# A nanobody against a Flavobacterium PqqD family protein

How does a protein loop grip a surface that is oily in one place and charged just next door? This site, on a PqqD family protein from Flavobacterium, mixed aromatic and aliphatic side chains with acids, bases and exposed backbone. Covering the nonpolar parts could pay, but any polar group stripped of its water would need a new partner.

The target had this sequence: MKFKITVPAGYQVKNYGNDNLDINVILENKEIFFATLFTTNNIKMLLERDESAFFWAHTMVILKDLKKETIKKFVQEAIDSESLEAIFYKIGNLGQTKGYPSKFEKITDFSNKSE

The binder, a nanobody of 122 residues, started as: QVQLQESGGGSVQAGGSLTLSCAASGYTDSILSVGWFRQAPGKENEGVAAIRWGGPLTTYADSVKGRFTISRDNAKDTVYLRMNSLKPEDTAIYYCASKEYYNSNSGEYDYWGQGTQVTVSS

The predicted pose of the binder on its target:
């Protein structure tokens, strides 16, 4: 199934090895899914900053880095393994949410360009 | 729908501190994040700080880093903005706003409080 990845308006990853990033995965069937991607270094930094014994986040995924290649590979694996709904939070469909055109073909794919 | 009510505004001398509260009610399970914004007379609305409802993620405007701290108490559905080392240029109406998961990728917030005045005198 074809998919596109979007990120928050104006948001940019500054350190591929130490950051977190909200993504939407938009499927050709118009379904929209949400997750927050973290690197292990970012989780360690947040635990130390807060002096916390635990870390949690809604719909959290851990990647080795936040390069577009890594993100795209992960999302493709989740789709191919039919794991998308187990990993991501479904937030709605195109035409029902704000900030997107209602047609899949008009959505700009964050993952489609080299880093 | 989400309803937001700010409290804790007031007048303080420069160098002082205030803590603002933003109480959320209604369908709060849909909240992705809550932000604080401010609007001074003759100025555009600017973002001050934001916090994730589901996790420890926070962001701050450069002008308030090190002086302001955003936090939340999810048991009370309340977000706080602790403002230290206040300056006259911090004088503004402060608003809280929530962003829902449905709007996760836009730059817009979905629900807004009515605002609370903060006045910092020299």
């Amino acid at each position: 199934m074809k998919f596109k990845i979007t990120v928050p308006a104006g948001y940019q990853v500054k350190n591929y090895g130490n950051d977190n990033l909200d993504i939407n995965v938009i499927l050709e069937n118009k379904e929209i899914f949400f997750a927050t991607l973290f690197t292990t270094n970012n989780i360690k930094m947040l635990l130390e900053r807060d002096e916390s014994a635990f870390f949690w986040a809604h719909t959290m995924v851990i990647l080795k880095d936040l390069k577009k290649e890594t993100i795209k590979k992960f999302v493709q694996e989740a789709i191919d393994s039919e794991s998308l709904e187990a990993i991501f939070y479904k937030i709605g469909n195109l035409g029902q949410t704000k900030g997107y055109p209602s047609k899949f073909e008009k959505i700009t794919d964050f993952s489609n360009k080299s880093e | 729908q989400v309803q937001l009510q700010e409290s804790g505004g007031g007048s303080v001398q420069a160098g002082g501190s205030l803590t603002l509260s933003c109480a959320a009610s209604g369908y709060t399970d849909s909240i992705l994040s809550v932000g604080w914004f401010r609007q001074a007379p003759g100025k555009e609305n600017e973002g001050v700080a934001a916090i994730r409802w589901g996790g420890p993620l926070t962001t701050y405007a450069d002008s308030v880093k090190g002086r302001f701290t955003i936090s939340r108490d999810n048991a009370k559905d309340t977000v706080y903005l602790r403002m230290n080392s206040l300056k006259p240029e911090d004088t503004a109406i402060y608003y809280c706003a929530s962003k829902e998961y449905y709007n996760s990728n836009s730059g817009e917030y979905d629900y807004w409080g009515q605002g609370t005045q903060v006045t910092v005198s020299s």

We will number residues sequentially along each chain, without an antibody numbering scheme. All the structures and outcomes here were predicted by computer, and none was measured.

In the starting model, the binder's CDR2 loop lay against target F38, L46, R49 and the loop from F55 to H58. CDR3 reached from target F34 and Y89 across to T6, A9 and K98, while CDR1 touched F34 through binder L32. Each trial altered the best design so far, which we will call the baseline.

## The CDR2 turn and the CDR3 aromatic contact

The first trial made the change G54K in CDR2, and with it the binder was predicted to bind more tightly. The glycine had formed a backbone hydrogen bond with target H58. Lysine kept that bond and added packing against target W56 and H58, plausibly because its long hydrocarbon stem could lie along the rings. Over in CDR3, binder Y102 gained a backbone hydrogen bond with target K98, while binder N105 lost some contacts. K54 joined the baseline.

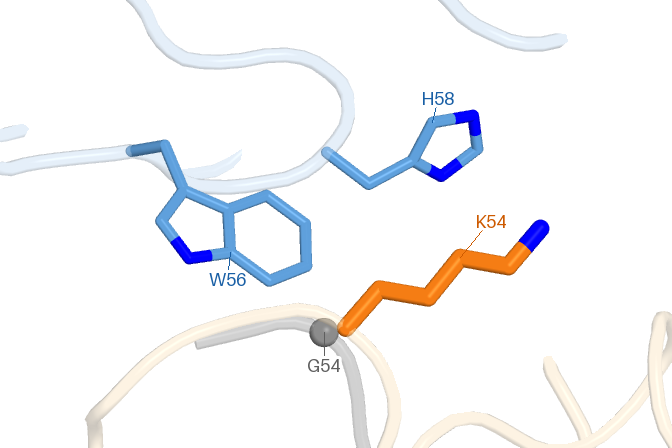
G54K beside target W56 and H58, with the old side chain in gray, the new one in orange and target residues in blue. Each close-up shows one of several predicted models, with close polar atoms joined by dashes; the description keeps to bonds found in a majority of the models.

The second trial combined Y101G and N103T in CDR3, and this variant probably bound far worse than the baseline. Binder Y101 had rested against target F34, H58, Y89 and I91 and hydrogen-bonded to H58, while binder N103 had touched target K98. The variant could not be placed on the target with confidence. Removing a large ring from a nonpolar patch was the natural suspect, but the two changes were never separated. Both were dropped.

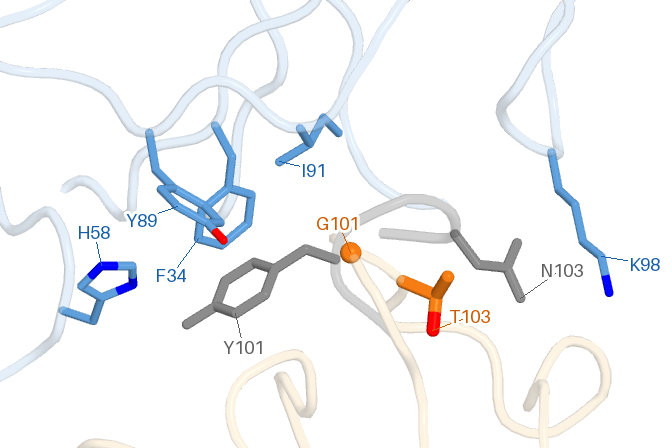
Y101G and N103T laid onto the earlier design's pose, with target F34, H58, Y89, I91 and K98.

## CDR2 at the F38 and L46 patch

The third trial, L57G in CDR2, was predicted to be very harmful to binding. The leucine had nestled against target N20, F38 and L46, and without it no reliable pose emerged. Glycine presumably left that largely nonpolar patch uncovered, and it may also have loosened the loop. The baseline kept its leucine.

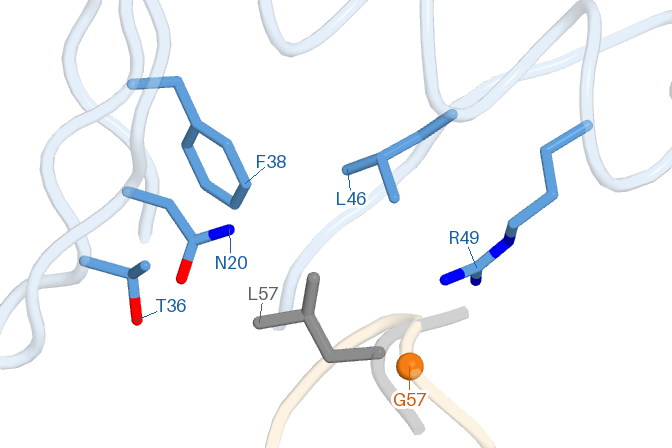
L57G near target N20, T36, F38, L46 and R49.

The fourth trial paired L57Q with G107D in CDR3, and against the baseline, the variant was the tighter predicted binder. Glutamine retained only the leucine's contact with target F38. Binder position 107 just grazed target A9 before and after, and binder N105 regained a hydrogen bond to target Y100. These contacts did not clearly explain the gain. Still, glutamine was tolerated where glycine had not been, which suggested that position 57 needed a side chain able to reach F38. Both changes were carried forward.

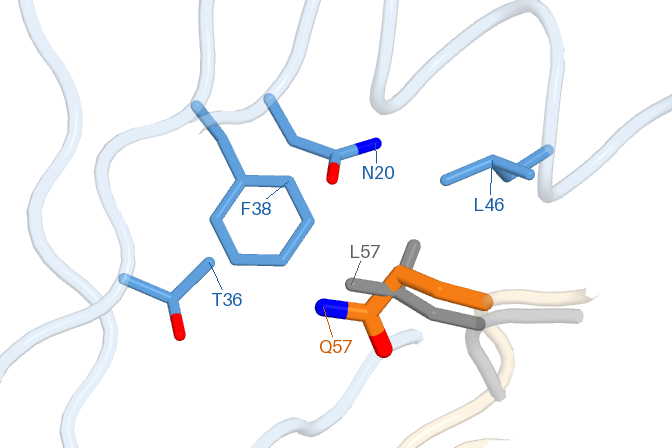
L57Q with target N20, T36, F38 and L46.

The fifth trial introduced G55T and P56F in CDR2, after which the binder was expected to bind far less tightly. Binder G55 had only brushed target W56 and A57, while binder P56 had packed on target F55 and hydrogen-bonded through its backbone to target R49.

Now the pose shifted. The threonine occupied the patch at target N20, F38 and L46, and the phenylalanine hardly reached target R49 and D50. Binder Q57 lost F38, and binder K54 lost its hold on target H58. Perhaps the turn could not accommodate the added bulk, though neither change could be blamed alone. The baseline stood.

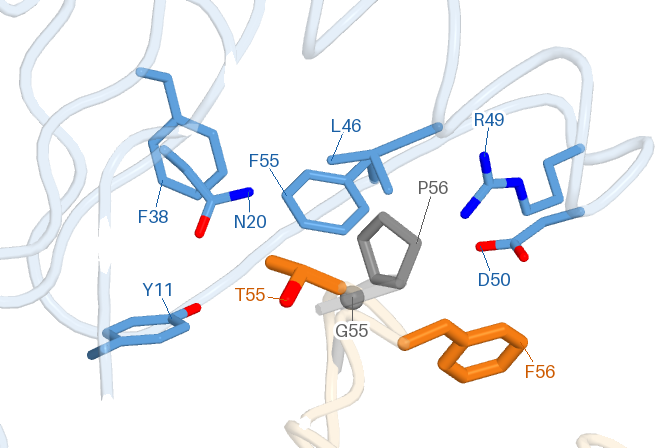
G55T and P56F, with the old binder laid onto the new pose, near target N20, F38, L46, R49, D50 and F55.

## CDR1 and the CDR2 contacts

In the sixth trial, S30D in CDR1 probably bound about as well as the baseline. The serine had no lasting contact, whereas the aspartate hydrogen-bonded to target Y89. Why no gain? An exposed carboxylate already has good partners in water, so the exchange may have been an even trade. The change was not kept.

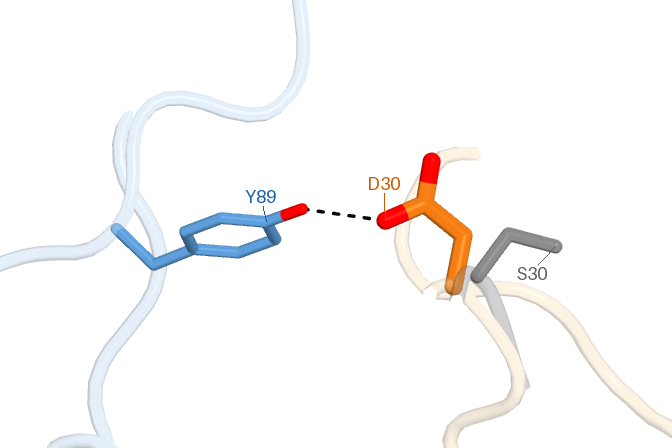
S30D beside target Y89.

The seventh trial brought together S33A in CDR1 with P56A and Q57L in CDR2, and the combination was predicted to benefit binding. Binder position 33 made no steady contact as either residue. Alanine at 56 still packed on target F55, and it traded proline's backbone bond to target R49 for one with the backbone of target W56. Unlike proline, alanine has a backbone NH to donate, which may have allowed that pairing.

The restored leucine again covered target N20, F38 and L46. Binder T58 and framework Y60 gained contacts with target R49, and binder D107 settled against target A9, although binder Y101 lost its packing on target H58. The credit belonged to the set, and all three changes entered the baseline.

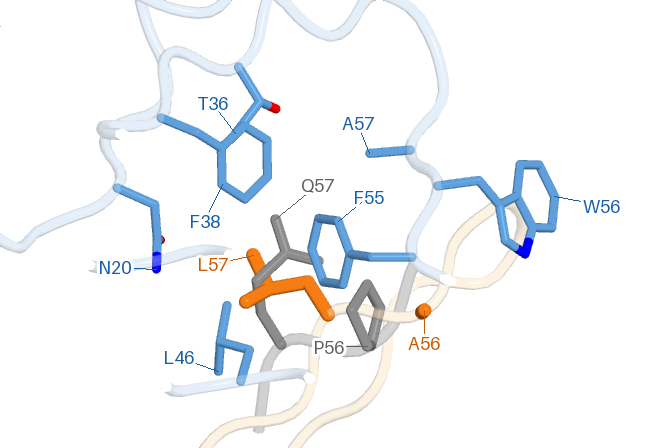
P56A and Q57L among target N20, T36, F38, L46, F55, W56 and A57.

The eighth trial set R52S, in CDR2, against the baseline, and the variant was by far the weaker predicted binder. The arginine had formed a salt bridge with target D22 and a hydrogen bond to target T36. With serine, the model found no convincing pose. Serine was presumably too short, and had no charge to satisfy the aspartate. R52 stayed.

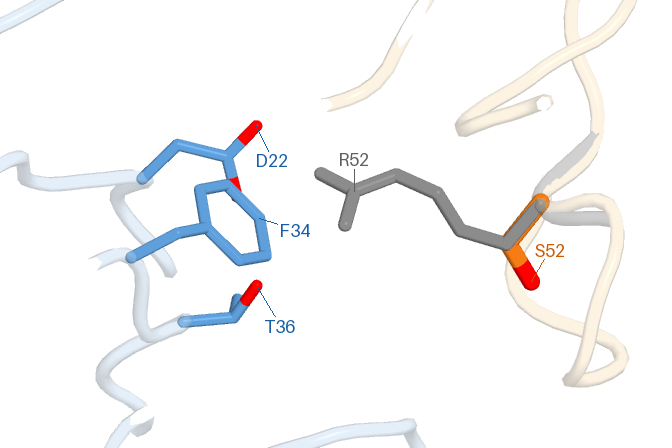
R52S laid onto the earlier design's pose, with target D22, F34 and T36.

The ninth trial applied S30D to the updated baseline, and the binder was expected to bind about as tightly as before. Again the aspartate reached target Y89, which serine had not, and this time binder D110 lost its salt bridge with target K98. In two backgrounds, then, the added hydrogen bond brought no net predicted gain. Serine remained.

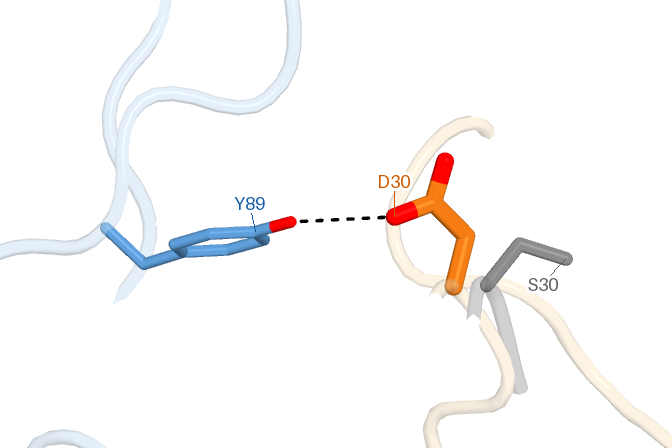
S30D and target Y89.

## CDR3 and the edges of the interface

The tenth trial made E100L in the binder's CDR3, and this probably left binding about the same. Neither glutamate nor leucine held steadily to the target, so the nonpolar side chain apparently had nothing there to cover. The baseline was unchanged.

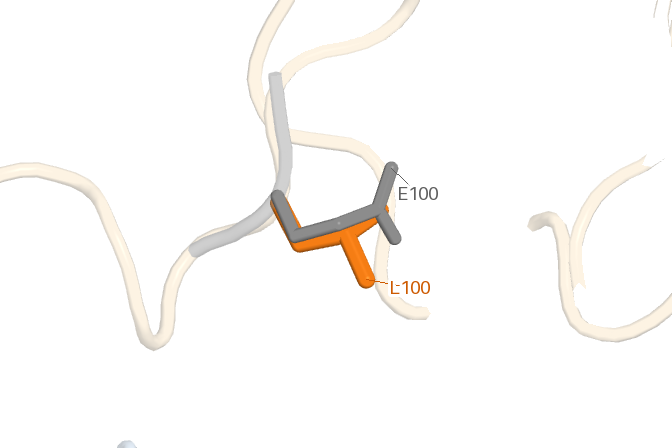
E100L, with no target residue close enough to be drawn.

The eleventh trial combined A56G in CDR2 with S104I and N105H in CDR3, and the predicted harm to binding was large. Glycine kept the backbone bond with target W56 but lost the packing on target F55. Binder S104 had hydrogen-bonded to target N24 and touched target F34, and isoleucine did neither.

Binder N105 had hydrogen-bonded to target T6, paired with the backbone of target A9 and packed on target Y100. Histidine kept only that packing, and binder D107 also came away from A9. The lost polar contacts offered a likely explanation, though no single change was isolated. None was retained.

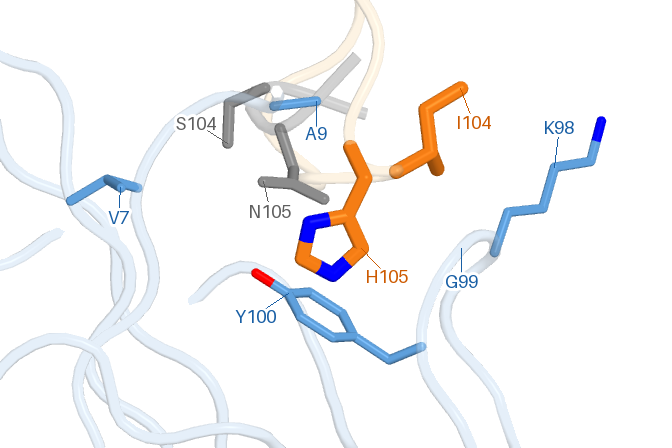
S104I and N105H, with the old binder laid onto the new pose, near target V7, A9, K98, G99 and Y100.

The twelfth trial compared D29E, in CDR1, with the baseline, and the two were predicted to bind about equally. The change lengthened the side chain and kept the charge, and neither acid found a steady partner on the target. Aspartate stayed.

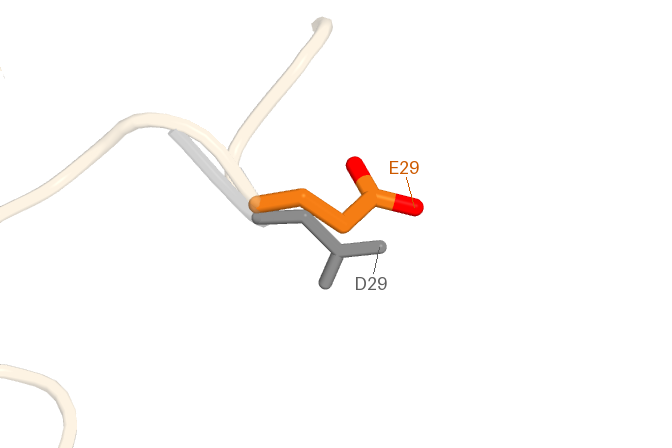
D29E, with no target residue near enough to be shown.

## CDR3 along T6 to A9

The thirteenth trial made K54N in CDR2 along with N105H and D107G in CDR3, and the binder was then expected to bind far less tightly. The original residues had engaged target W56 and H58 from position 54, target T6, A9 and Y100 from 105, and A9 from 107. The variant had no dependable pose. Histidine at 105 had now appeared in two large predicted losses, which was suspicious, but it had company both times. The set was discarded.

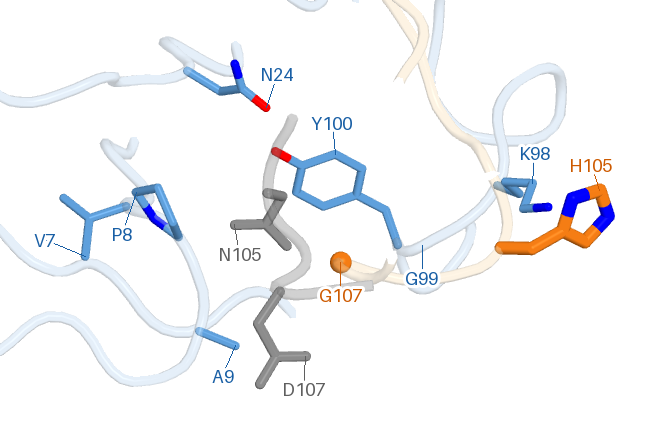
N105H and D107G laid onto the earlier design's pose, with target V7, P8, A9, N24, K98, G99 and Y100.

In the fourteenth trial, N105Q probably bound about the same as the baseline. Glutamine preserved the hydrogen bonds to target T6 and A9, added one to the backbone of target V7, and packed on target V7, P8 and N24 in place of Y100. Binder Y102 gained a backbone bond to target Y100, but binder Y101, D107 and D110 lost contacts with target I91, A9 and K98, respectively. Either amide seemed to suit the site, and asparagine was kept.

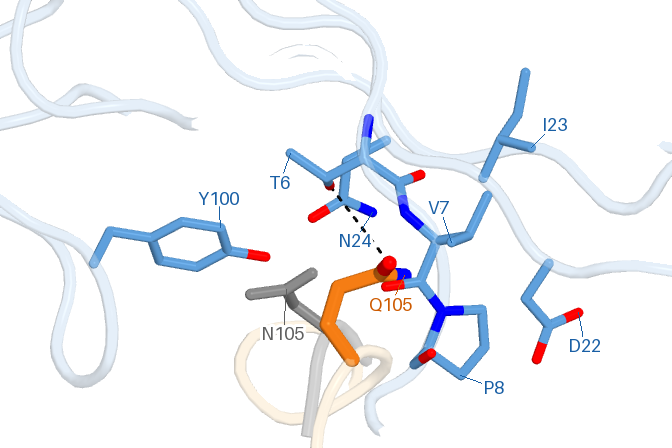
N105Q among target T6, V7, P8, D22, I23, N24 and Y100.

The fifteenth trial tested D107G alone, and it was predicted to be of little consequence for binding. Aspartate had packed on target A9, which glycine merely skimmed. That contact therefore seemed dispensable, pointing toward K54N, N105H or their combination as the trouble in the thirteenth trial. D107 remained.

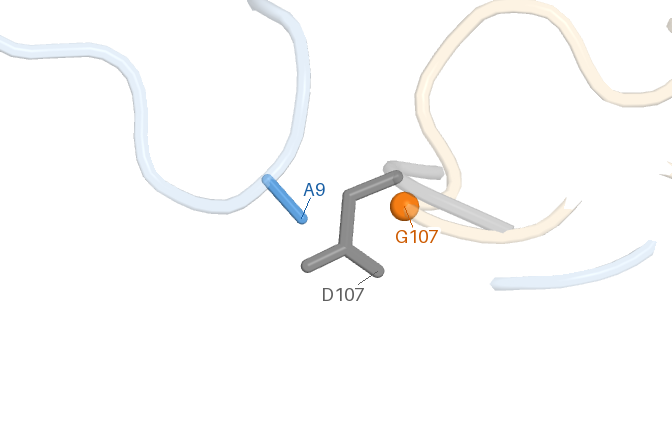
D107G beside target A9.

The sixteenth trial put N105P against the baseline, and the variant was the weaker predicted binder. Proline lost the contacts with target T6, A9 and Y100 and lay against target G99. Binder Y101 and N103 found new hydrogen bonds, to target N24 and T6 respectively, but binder S104 let go of target N24 and F34. With neither a side-chain amide nor a backbone NH, proline presumably could not sustain the original arrangement. It was not adopted.

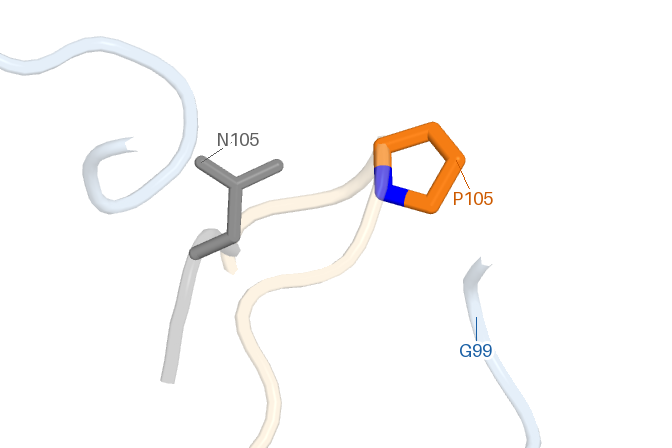
N105P, with the old binder laid onto the new pose, near target G99.

## The interface as a whole

The best design was the one from the seventh trial, carrying S33A, G54K, P56A and G107D. It had a confidently modelled interface and was predicted to bind far better than the start.

Its sequence was: QVQLQESGGGSVQAGGSLTLSCAASGYTDSILAVGWFRQAPGKENEGVAAIRWKGALTTYADSVKGRFTISRDNAKDTVYLRMNSLKPEDTAIYYCASKEYYNSNSDEYDYWGQGTQVTVSS

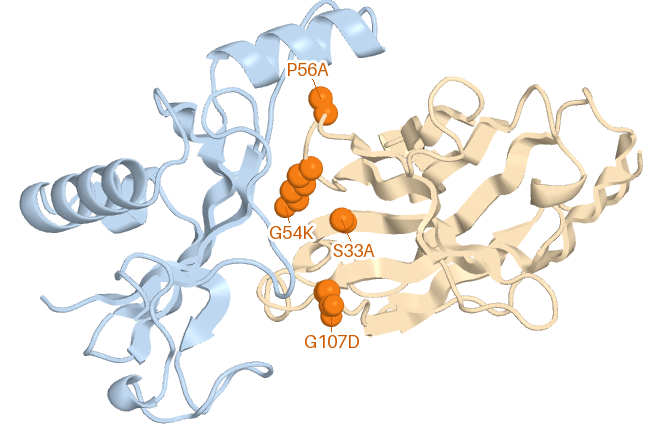
The final complex, with the target in pale blue, the binder in pale orange and side chains that differ from the start as orange spheres.

So what did this target want? In the binder's CDR2, the predictions favored arginine at 52 facing target D22 and T36, and lysine at 54 along target W56. They also favored a compact turn, with G55 and A56 in the best design, and a side chain at 57 that reached target F38, with leucine covering that patch more fully than glutamine.

In CDR3, they favored keeping tyrosine at 101 against target F34, Y89 and I91, and serine at 104 beside target N24, although both were only changed alongside other residues. Position 105 was best served by an amide, asparagine or glutamine, that maintained the bonds to target T6 and A9.

The predictions argued against cutting back binder R52 or L57 and against proline at 105. Less directly, they warned against added bulk at 55 and 56 and histidine at 105. The single changes tried at binder positions 29, 30, 100 and 107 made little predicted difference, even when one supplied a new hydrogen bond.